# Fitting a helical minibinder to a YCII-related protein

The surface covered by this 90-residue minibinder lay where a helix met a set of strands on its target, a YCII-related domain-containing protein from Flavobacteriaceae. The helix offered charged side chains, while the strands presented aromatic rings and exposed backbone. All structures and binding verdicts here came from calculation, and none from experiment.

Target sequence: MKRILIIALIGFLAGCMEAPQGGSASNDEKQEKKDSLAQTDILKLESRLKKDGYQTFSYKDGDTTYLMQQYYIVFLKAGPKRSQDSTEAAELQKKHLAHLSRLYQDGYTSLTGPMGDDGDLRGIVVFNTATQKEADSLARLDPMVKAGRLEVEVHPWWVAKGGKLN

Starting binder sequence: SKKYESEEEKELRLSNAQTMLNALKNMLEALEARRKAGEVPDAEEAKKLEKEIKKLMKKLKKMIEDEDVDAYDAAAKELQEVFPMVQRQQ

Here is the predicted structure of the unmutated complex.
């Protein structure tokens, strides 16, 4: 139970841990091969990320290999220019959602969501970019940010790759 | 030579050690500045954490200087445990 995260971000390995075989020595050998392949895929991914300028480090803890990466979390906050009428605000909202969708489809972001409460913080966008400057620039291309209806605040954020929301 | 079987892995770990060292340096500088400004929730815990960060930085510096990555995975695990401690001081 303590080594659950064998599968990395590239974890499209269809390698389920095979359980019911009956042979004990064979099971140990199968487990070692699967662990070795998963680690090799993680190290290849890390090498590519470092070549592309990303901030990463991988490590083993027991049988599990973790790949940490610095992402950039963007807080979308209520901006200073919010006098748009309801028609203009609706158009900006449509363009805003299209911008977020394009960033995700192009691989620049990994997670996006609105805040569920009433405050100046309106949403969060997690950027998967090599640098903070790149994340900041991409976030500011948002038509709502250009219009002053949103403003952005960007922070470096370390997290393990391959996690998902339960 | 047996060393060359893992040369790419050693180079990766040395690169990672430098990445971890840079991250720790940034966290230490930010933590010290907040503590000295009275902007941390617990100054005594912040001082303890600064000490732990400096010890880990020394381990990483020696690892890089010696090109000896035997303790690499343990050092990375220590860094992972430091992240939430630093977050609580923000």
């Amino acid at each position: 139970m303590k080594r659950i995260l064998i599968i990395a971000l590239i974890g499209f390995l269809a390698g389920c841990m095979e359980a019911p075989q009956g042979g004990s020595a064979s099971n140990d050998e199968k487990q070692e091969k699967k662990d070795s392949l998963a680690q090799t895929d993680i190290l290849k991914l890390e090498s590519r990320l470092k070549k592309d300028g990303y901030q990463t480090f991988s490590y083993k803890d027991g049988d599990t290999t973790y790949l940490m990466q610095q992402y950039y979390i963007v807080f979308l906050k209520a901006g200073p220019k919010r006098s748009q009428d309801s028609t203009e605000a609706a158009e900006l909202q449509k363009k805003h959602l299209a911008h977020l969708s394009r960033l995700y489809q192009d691989g620049y972001t990994s997670l996006t969501g609105p805040m569920g409460d009433d405050g100046d913080l309106r949403g969060i966008v997690v950027f998967n970019t090599a640098t903070q400057k790149e994340a900041d620039s991409l976030a500011r291309l948002d038509p709502m940010v250009k219009a002053g209806r949103l403003e952005v605040e960007v922070h470096p954020w370390w997290v393990a790759k391959g996690g998902k929301l339960n | 030579s047996k060393k060359y079987e893992s040369e790419e892995e050693k180079e990766l770990r040395l690169s990672n050690a430098q990445t971890m060292l840079n991250a720790l340096k940034n966290m230490l500088e930010a933590l010290e500045a907040r503590r000295k400004a009275g902007e941390v929730p617990d100054a005594e815990e912040a001082k303890k954490l600064e000490k732990e960060i400096k010890k880990l930085m020394k381990k990483l510096k020696k690892m890089i200087e010696d090109e000896d990555v035997d303790a690499y995975d343990a050092a990375a695990k220590e860094l992972q445990e430091v992240f939430p401690m630093v977050q609580r001081q923000q």

In the starting model, the binder's first helix ran from the target's Leu43, Glu46 and Lys50 across to its Phe57 and Trp158. The binder's third helix followed the target strand from Phe57 to Asp61, also reaching its Met68 and Trp158. Each step applied several mutations to the best design so far and was judged against that design.

## Around the target's Lys50 and Phe57

Step 1, p.Asn16Asp/p.Met20Phe/p.Ala76Met/p.Phe83Met, was predicted to be deleterious. All four original residues had packed against the target's Phe57, and the binder's Asn16 had also hydrogen-bonded to the target's Glu46 and Lys50. Aspartate cannot donate a hydrogen bond as asparagine does, and might have repelled that glutamate. The variant had no reliable modelled placement, however, so this remained an inference.

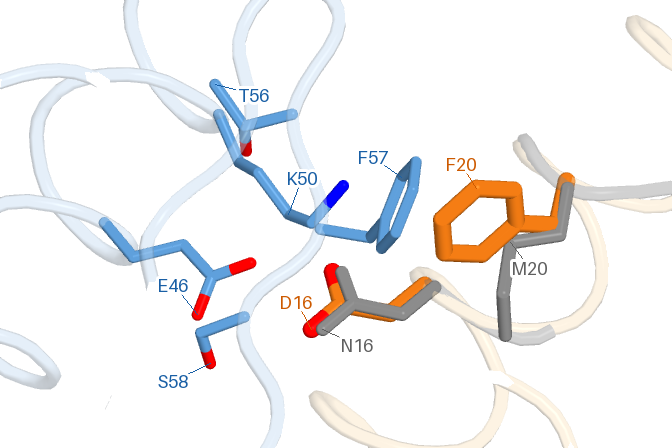
The p.Asn16Asp/p.Met20Phe mutations, overlaid on the earlier pose near target Glu46, Lys50 and Phe57, with old side chains in gray, new ones in orange and target residues in blue. These views use one predicted model apiece and draw its polar contacts as dashes; the description keeps to bonds found in a majority of the models.

Step 2, p.Leu12Met/p.Tyr72Leu/p.Ala76Ile, was expected to give a much weaker binder. The binder's Leu12 had rested against the target's Leu43, Glu46 and Lys50. Its Tyr72 had hydrogen-bonded to the backbone of target Ser58, which a leucine side chain cannot do. Isoleucine also added bulk where the binder's Ala76 had fitted against the target's Phe57 and Tyr59. No convincing pose emerged to tell these possible costs apart.

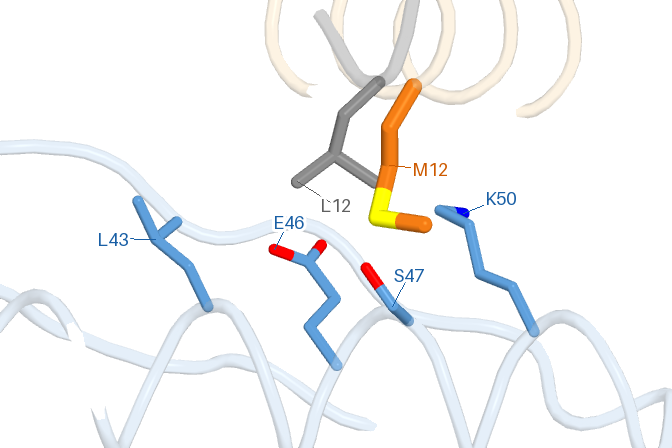
The p.Leu12Met mutation, overlaid on the earlier pose beside target Leu43, Glu46, Ser47 and Lys50.

Step 3, p.Ser15Tyr/p.Thr19Val/p.Phe83Leu, was predicted to be neutral. Valine, shaped like threonine but lacking its hydroxyl, kept the packing on target Trp158 and lost the hydrogen bond to target Lys50. The new tyrosine leaned on that lysine, which serine had only grazed. Leucine retained target Trp158 but no longer reached target Phe57 or Met68, and the binder's Gln80 slipped off target Tyr59. Gains may have offset losses, and the starting design stayed in place.

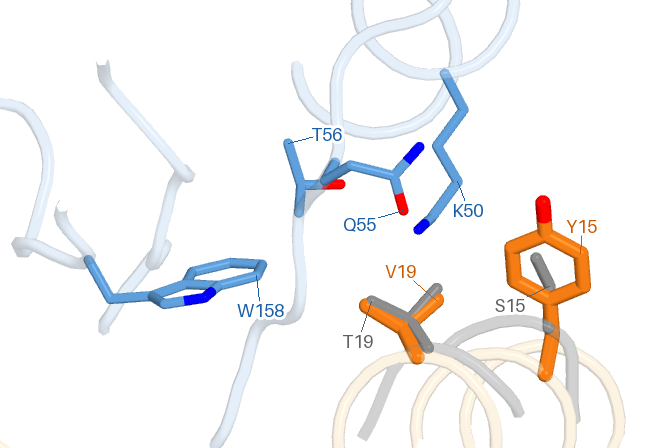
The p.Ser15Tyr/p.Thr19Val mutations with target Lys50, Gln55, Thr56 and Trp158.

For step 4, p.Thr19Asn/p.Tyr72Gln/p.Lys77Tyr, the predicted effect was strongly negative. Binder position 72 lost the ring that had packed on target Tyr59, and position 77 lost the charge behind its salt bridge to target Asp61. Asparagine at binder position 19 also lacked the methyl group that probably helped threonine sit on target Trp158. With the complex uncertain, none could be singled out.

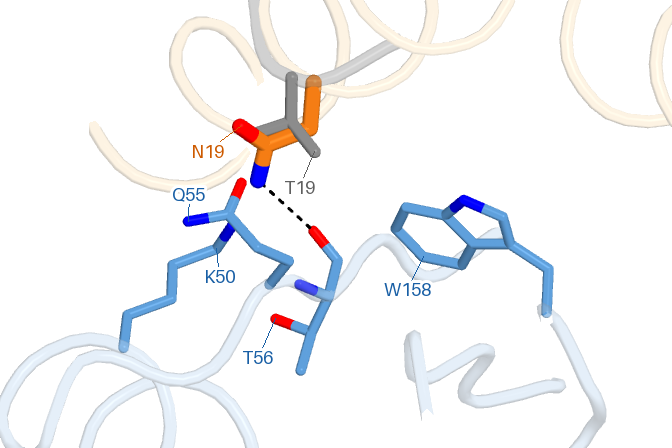
The p.Thr19Asn mutation with target Lys50, Gln55, Thr56 and Trp158.

## The target's strands and the neighboring helix

Step 5, p.Lys77Arg/p.Gln80Val/p.Pro84Ala, was predicted to boost binding. Arginine kept the salt bridge to target Asp61, while adding packing on target Tyr59 and a hydrogen bond to the backbone of target Lys60. Its broad, flat tip is suited to both jobs. Valine kept target Tyr59 and traded target Met68 for Phe57, placing a compact hydrophobic group against the rings. Binder position 84 had no lasting contact before or after, though removing proline may have steadied the helix. All three mutations were carried forward.

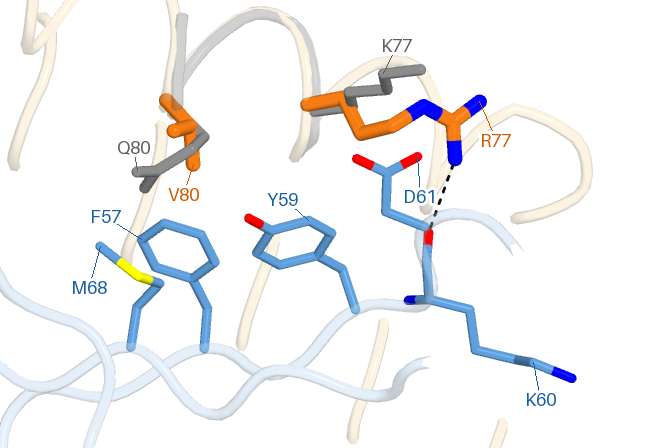
The p.Lys77Arg/p.Gln80Val mutations with target Phe57, Tyr59, Lys60, Asp61 and Met68.

Step 6, p.Asn16Ile/p.Ala23Phe/p.Phe83Tyr, was predicted to diminish binding sharply. Isoleucine could not reproduce the binder's hydrogen bonds to target Glu46 and Lys50. Phenylalanine put a large ring where alanine had already touched target Trp158, and tyrosine brought a hydroxyl to the largely nonpolar patch of target Phe57, Met68 and Trp158. Each was a plausible liability, but the binder could not be placed with confidence.

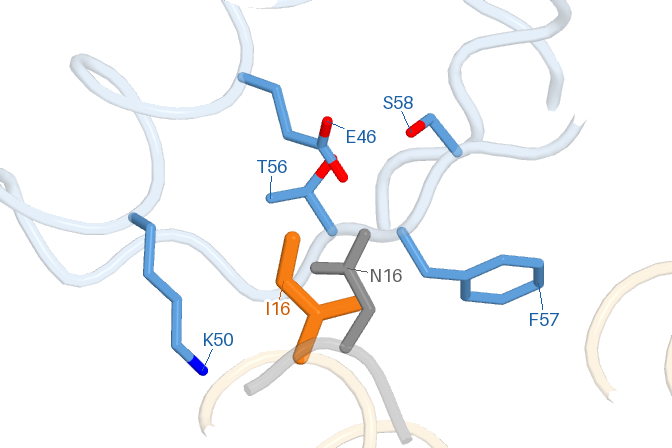
The p.Asn16Ile mutation with target Glu46, Lys50, Thr56, Phe57 and Ser58.

Step 7, p.Arg13Tyr/p.Met63Ile/p.Val80Met, left predicted binding essentially unchanged. Methionine kept valine's contacts and stretched to target Met68, while tyrosine brushed target Gln39 and Leu43, where arginine had made no steady contact. Binder position 63 stayed off the interface. Elsewhere, the binder's Tyr72 gained packing on target Ser58, but its Ala76 lost target Phe57. The extra reach brought no net benefit, and the mutations were not kept.

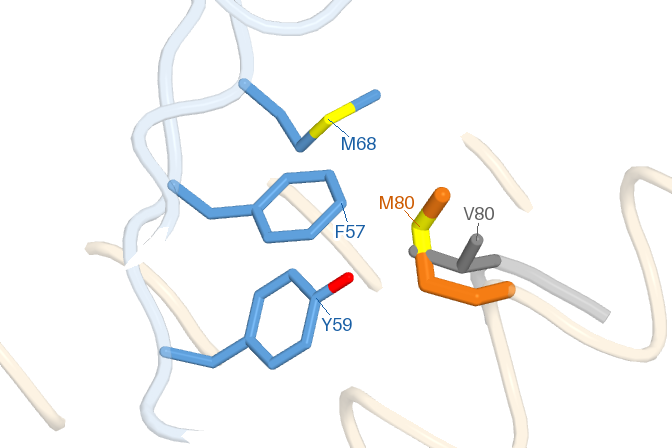
The p.Val80Met mutation with target Phe57, Tyr59 and Met68.

Step 8, p.Leu12Asn/p.Tyr72Phe/p.Ala76Glu/p.Leu79Gln, was predicted to be highly deleterious. Polar groups replaced the binder's Ala76 and Leu79, both of which had lain against target Phe57, and its Leu12, which had packed on target Glu46 and Lys50. Burying such groups without partners is usually costly. Phenylalanine also lacked the hydroxyl available for bonding to the backbone of target Ser58. The modelling offered no dependable pose to check either explanation.

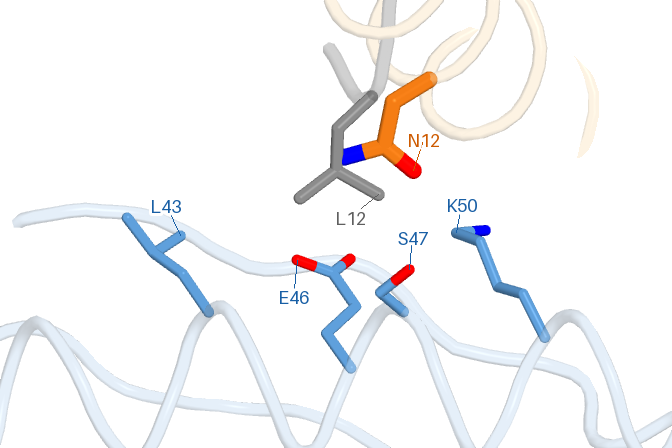
The p.Leu12Asn mutation with target Leu43, Glu46, Ser47 and Lys50.

Step 9, p.Glu9Asp/p.Arg13Phe/p.Val80Ala, was expected to yield a weaker binder. Aspartate skimmed target Leu43 as glutamate had, phenylalanine gained packing on that leucine, and the binder's Tyr72 picked up target Ser58. Alanine, however, gave up valine's packing on target Phe57 and Tyr59, leaving only glancing contact with target Ile10 and Tyr59. Since valine and methionine had both reached the rings, alanine was probably too short.

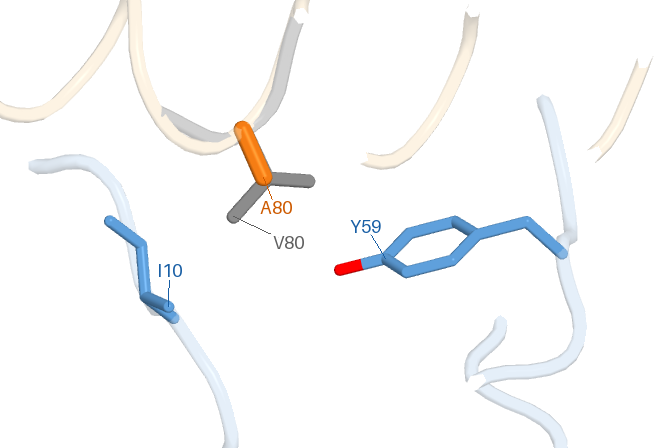
The p.Val80Ala mutation near target Ile10 and Tyr59, with the old binder overlaid on the new pose.

## The rim and the target's aromatic patch

For step 10, p.Arg13Tyr/p.Asn26Gln/p.Met85Glu/p.Gln87Glu, the predicted effect was positive. Tyrosine lightly touched target Gln39, Leu43 and Ser58, and glutamine just reached target Gln70, whereas neither predecessor had held a contact. The two glutamates did not engage the target. These faint contacts explained little, and the same tyrosine had been part of the neutral step 7. The combination became the best design so far.

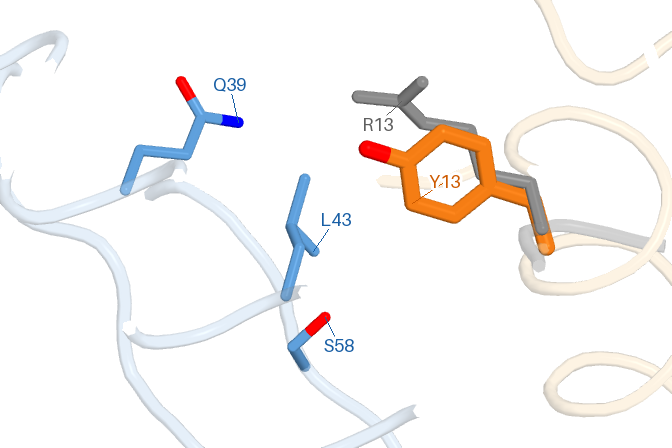
The p.Arg13Tyr mutation with target Gln39, Leu43 and Ser58.

Step 11, p.Tyr13Leu/p.Met20Tyr/p.Phe83Met, was expected to produce a far weaker binder, and its position on the target was unresolved. Binder position 13 had made only light contacts, but Met20 and Phe83 had both packed on target Phe57. As in step 1, a rigid ring replaced the first and a flexible chain replaced the second, perhaps spoiling the fit. These changes were never tested separately.

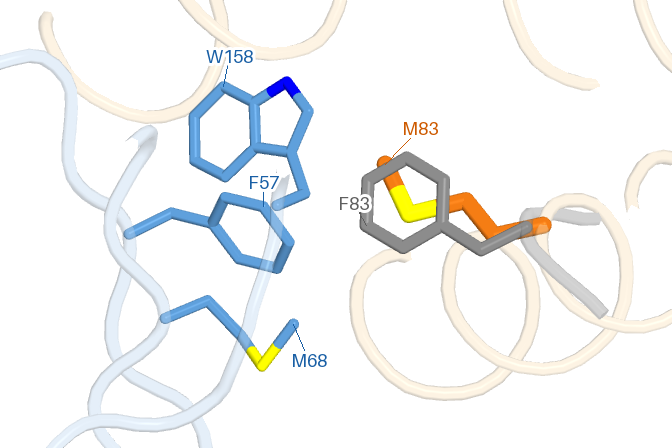
The p.Phe83Met mutation, overlaid on the earlier pose beside target Phe57, Met68 and Trp158.

Step 12, p.Gln26His/p.Ala76Arg/p.Phe83Tyr/p.Ala84Ile, was predicted to diminish binding greatly. Binder positions 26 and 84 had contributed little or no contact. Arginine, though, put a long, charged chain where a methyl group had met target Phe57 and Tyr59, and tyrosine again added polarity near target Met68 and Trp158. Crowding was a reasonable guess, with no trustworthy pose to confirm it.

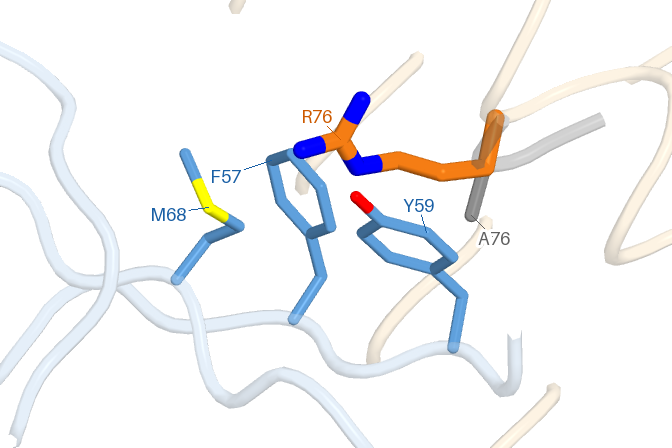
The p.Ala76Arg mutation with target Phe57, Tyr59 and Met68.

Step 13, p.Ala76Asn/p.Glu81Asp/p.Phe83Gln, also had a strongly negative predicted effect. The binder's Glu81 had no stable partner, but the other two mutations put amides where nonpolar groups had covered the target's aromatic patch. No credible binding arrangement was found. Every replacement for the binder's Ala76, polar or hydrophobic, had been larger and had appeared in a poorer design, suggesting limited room there.

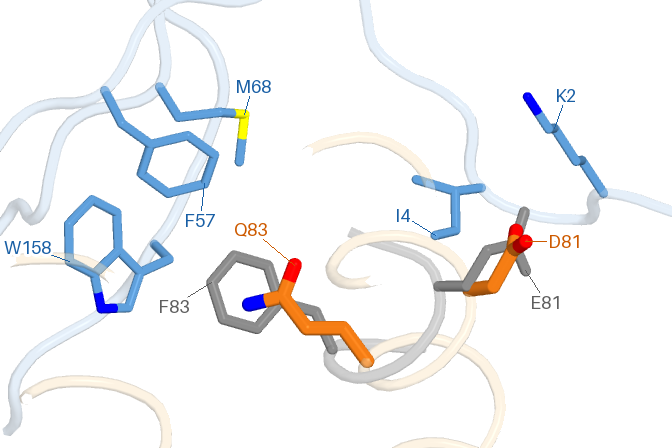
The p.Glu81Asp/p.Phe83Gln mutations, overlaid on the earlier pose with target Lys2, Ile4, Phe57, Met68 and Trp158.

## Polar contacts and the binder's periphery

Step 14, p.Tyr13Phe/p.Asn16Ser/p.Arg77Ser, was predicted to be neutral and was not retained. Serine at binder position 16 preserved the hydrogen bonds to target Glu46 and Lys50 and the packing on Phe57, and added a bond to the backbone of target Thr56. Like asparagine, it can both donate and accept. Phenylalanine settled on target Leu43, and the binder's Ser15 gained packing on target Lys50.

On the other helix, serine at binder position 77 kept the bond to target Lys60's backbone but lost target Tyr59 and Asp61. The binder's Tyr72 also left target Tyr59, and its Asp73 lost a hydrogen bond to target Lys60. One helix's gains may have balanced the other's losses.

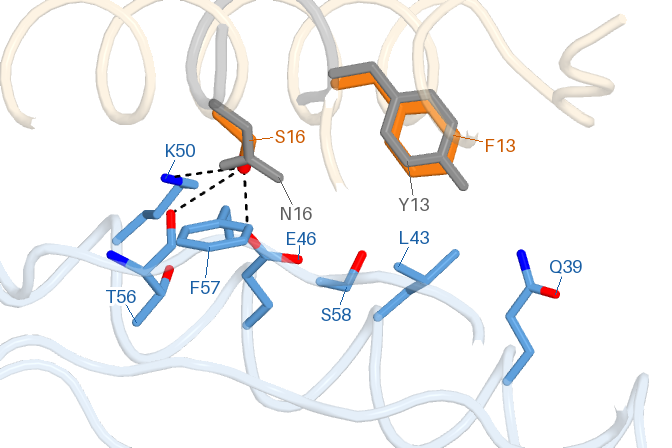
The p.Tyr13Phe/p.Asn16Ser mutations with target Gln39, Leu43, Glu46, Lys50, Thr56, Phe57 and Ser58.

Step 15, p.Asn16Phe/p.Arg77Gly/p.Glu81Gln, was predicted to be severely deleterious. Phenylalanine brought bulk and no hydrogen-bonding group to the site beside target Glu46 and Lys50. Glycine removed the side chain that had lain along target Tyr59 and Asp61, and may have loosened the helix. Binder position 81 had been uninvolved. The pose was too doubtful to apportion the loss.

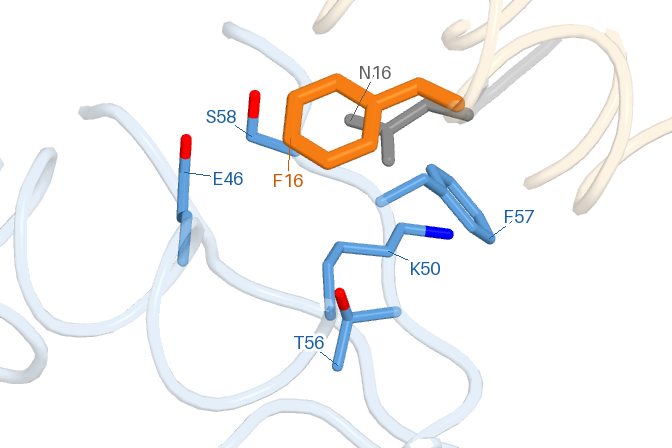
The p.Asn16Phe mutation with target Glu46, Lys50, Thr56, Phe57 and Ser58.

Step 16, p.Glu7Pro/p.Glu44Lys/p.Val69Leu, was expected to give a stronger binder. None of these binder positions held a steady target contact before or after, so contacts did not explain the gain. Proline can suit the start of a helix, and the other changes may have affected the binder's own charge or packing. All three entered the best design so far.

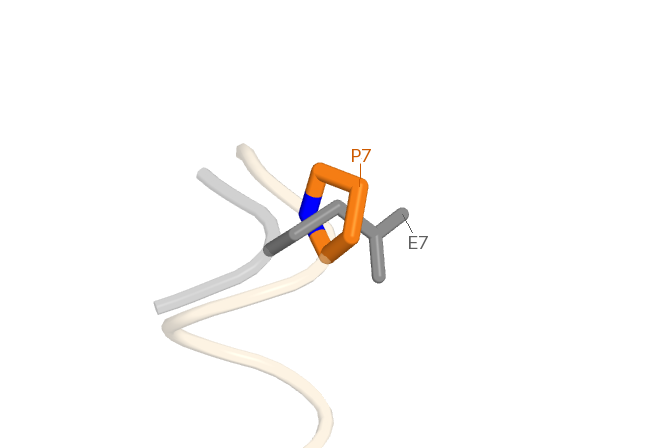
The p.Glu7Pro mutation, with no target residue near enough to be drawn.

Step 17, p.Thr19Ser/p.Phe83Trp/p.Glu87Ser, was predicted to diminish binding. Serine at binder position 19 kept the bond to target Lys50 and added bonds to target Gln55 and the Thr56 backbone, but lost threonine's packing on target Gln55 and Trp158. The binder's Ser15 also bonded to and packed on target Lys50. Tryptophan touched the same residues as phenylalanine, and binder position 87 remained free. Lost packing or the larger ring may have outweighed the new hydrogen bonds.

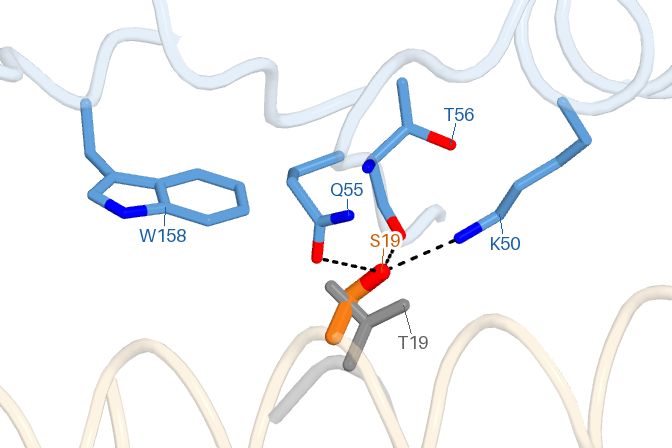
The p.Thr19Ser mutation with target Lys50, Gln55, Thr56 and Trp158.

## The whole interface

The best design overall came from step 16 and combined the mutations of steps 5, 10 and 16. It was predicted to bind far better than the starting design, with a confidently modelled interface.

Final binder sequence: SKKYESPEEKELYLSNAQTMLNALKQMLEALEARRKAGEVPDAKEAKKLEKEIKKLMKKLKKMIEDEDLDAYDAAARELVEVFAEVERQQ

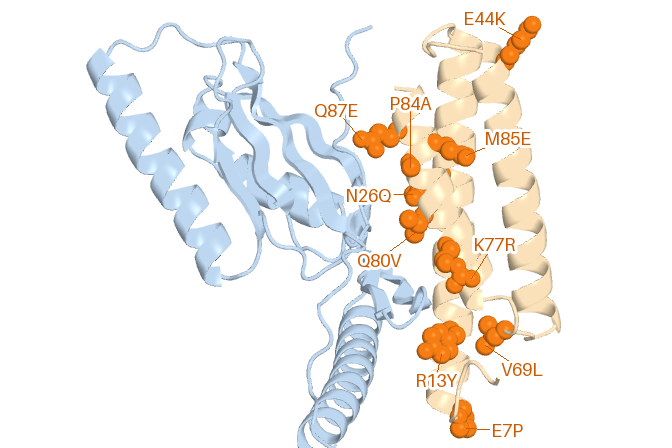
The final complex, with the target in pale blue, the binder in pale orange and side chains that differ from the start as orange spheres.

Because mutations always came in groups, the preferences at individual positions remained inferences. The predictions favored a close, nonpolar cover for the target's Phe57, Tyr59, Met68 and Trp158, supplied by the binder's Met20, Ala23, Ala76, Leu79, Val80 and Phe83. Binder position 76 appeared to need a tiny side chain, while position 80 suited valine or methionine better than alanine. Phenylalanine was the safest choice at 83, with leucine tolerated in one combination.

Around that core, the predictions favored a small hydrogen-bond donor and acceptor at binder position 16, asparagine or serine, facing target Glu46 and Lys50. They favored the binder's Leu12 against the target helix, and its Thr19 for bonding to target Lys50 while packing on Trp158. Along the target strand, the binder's Tyr72, Asp73 and Arg77 bonded to exposed backbone, with the arginine also lying against target Tyr59 and Asp61. The changes to avoid, on these predictions, were added bulk at binder positions 20 and 76, polar groups on the aromatic patch, hydrophobic or acidic residues at 16, and loss of the tyrosine at 72.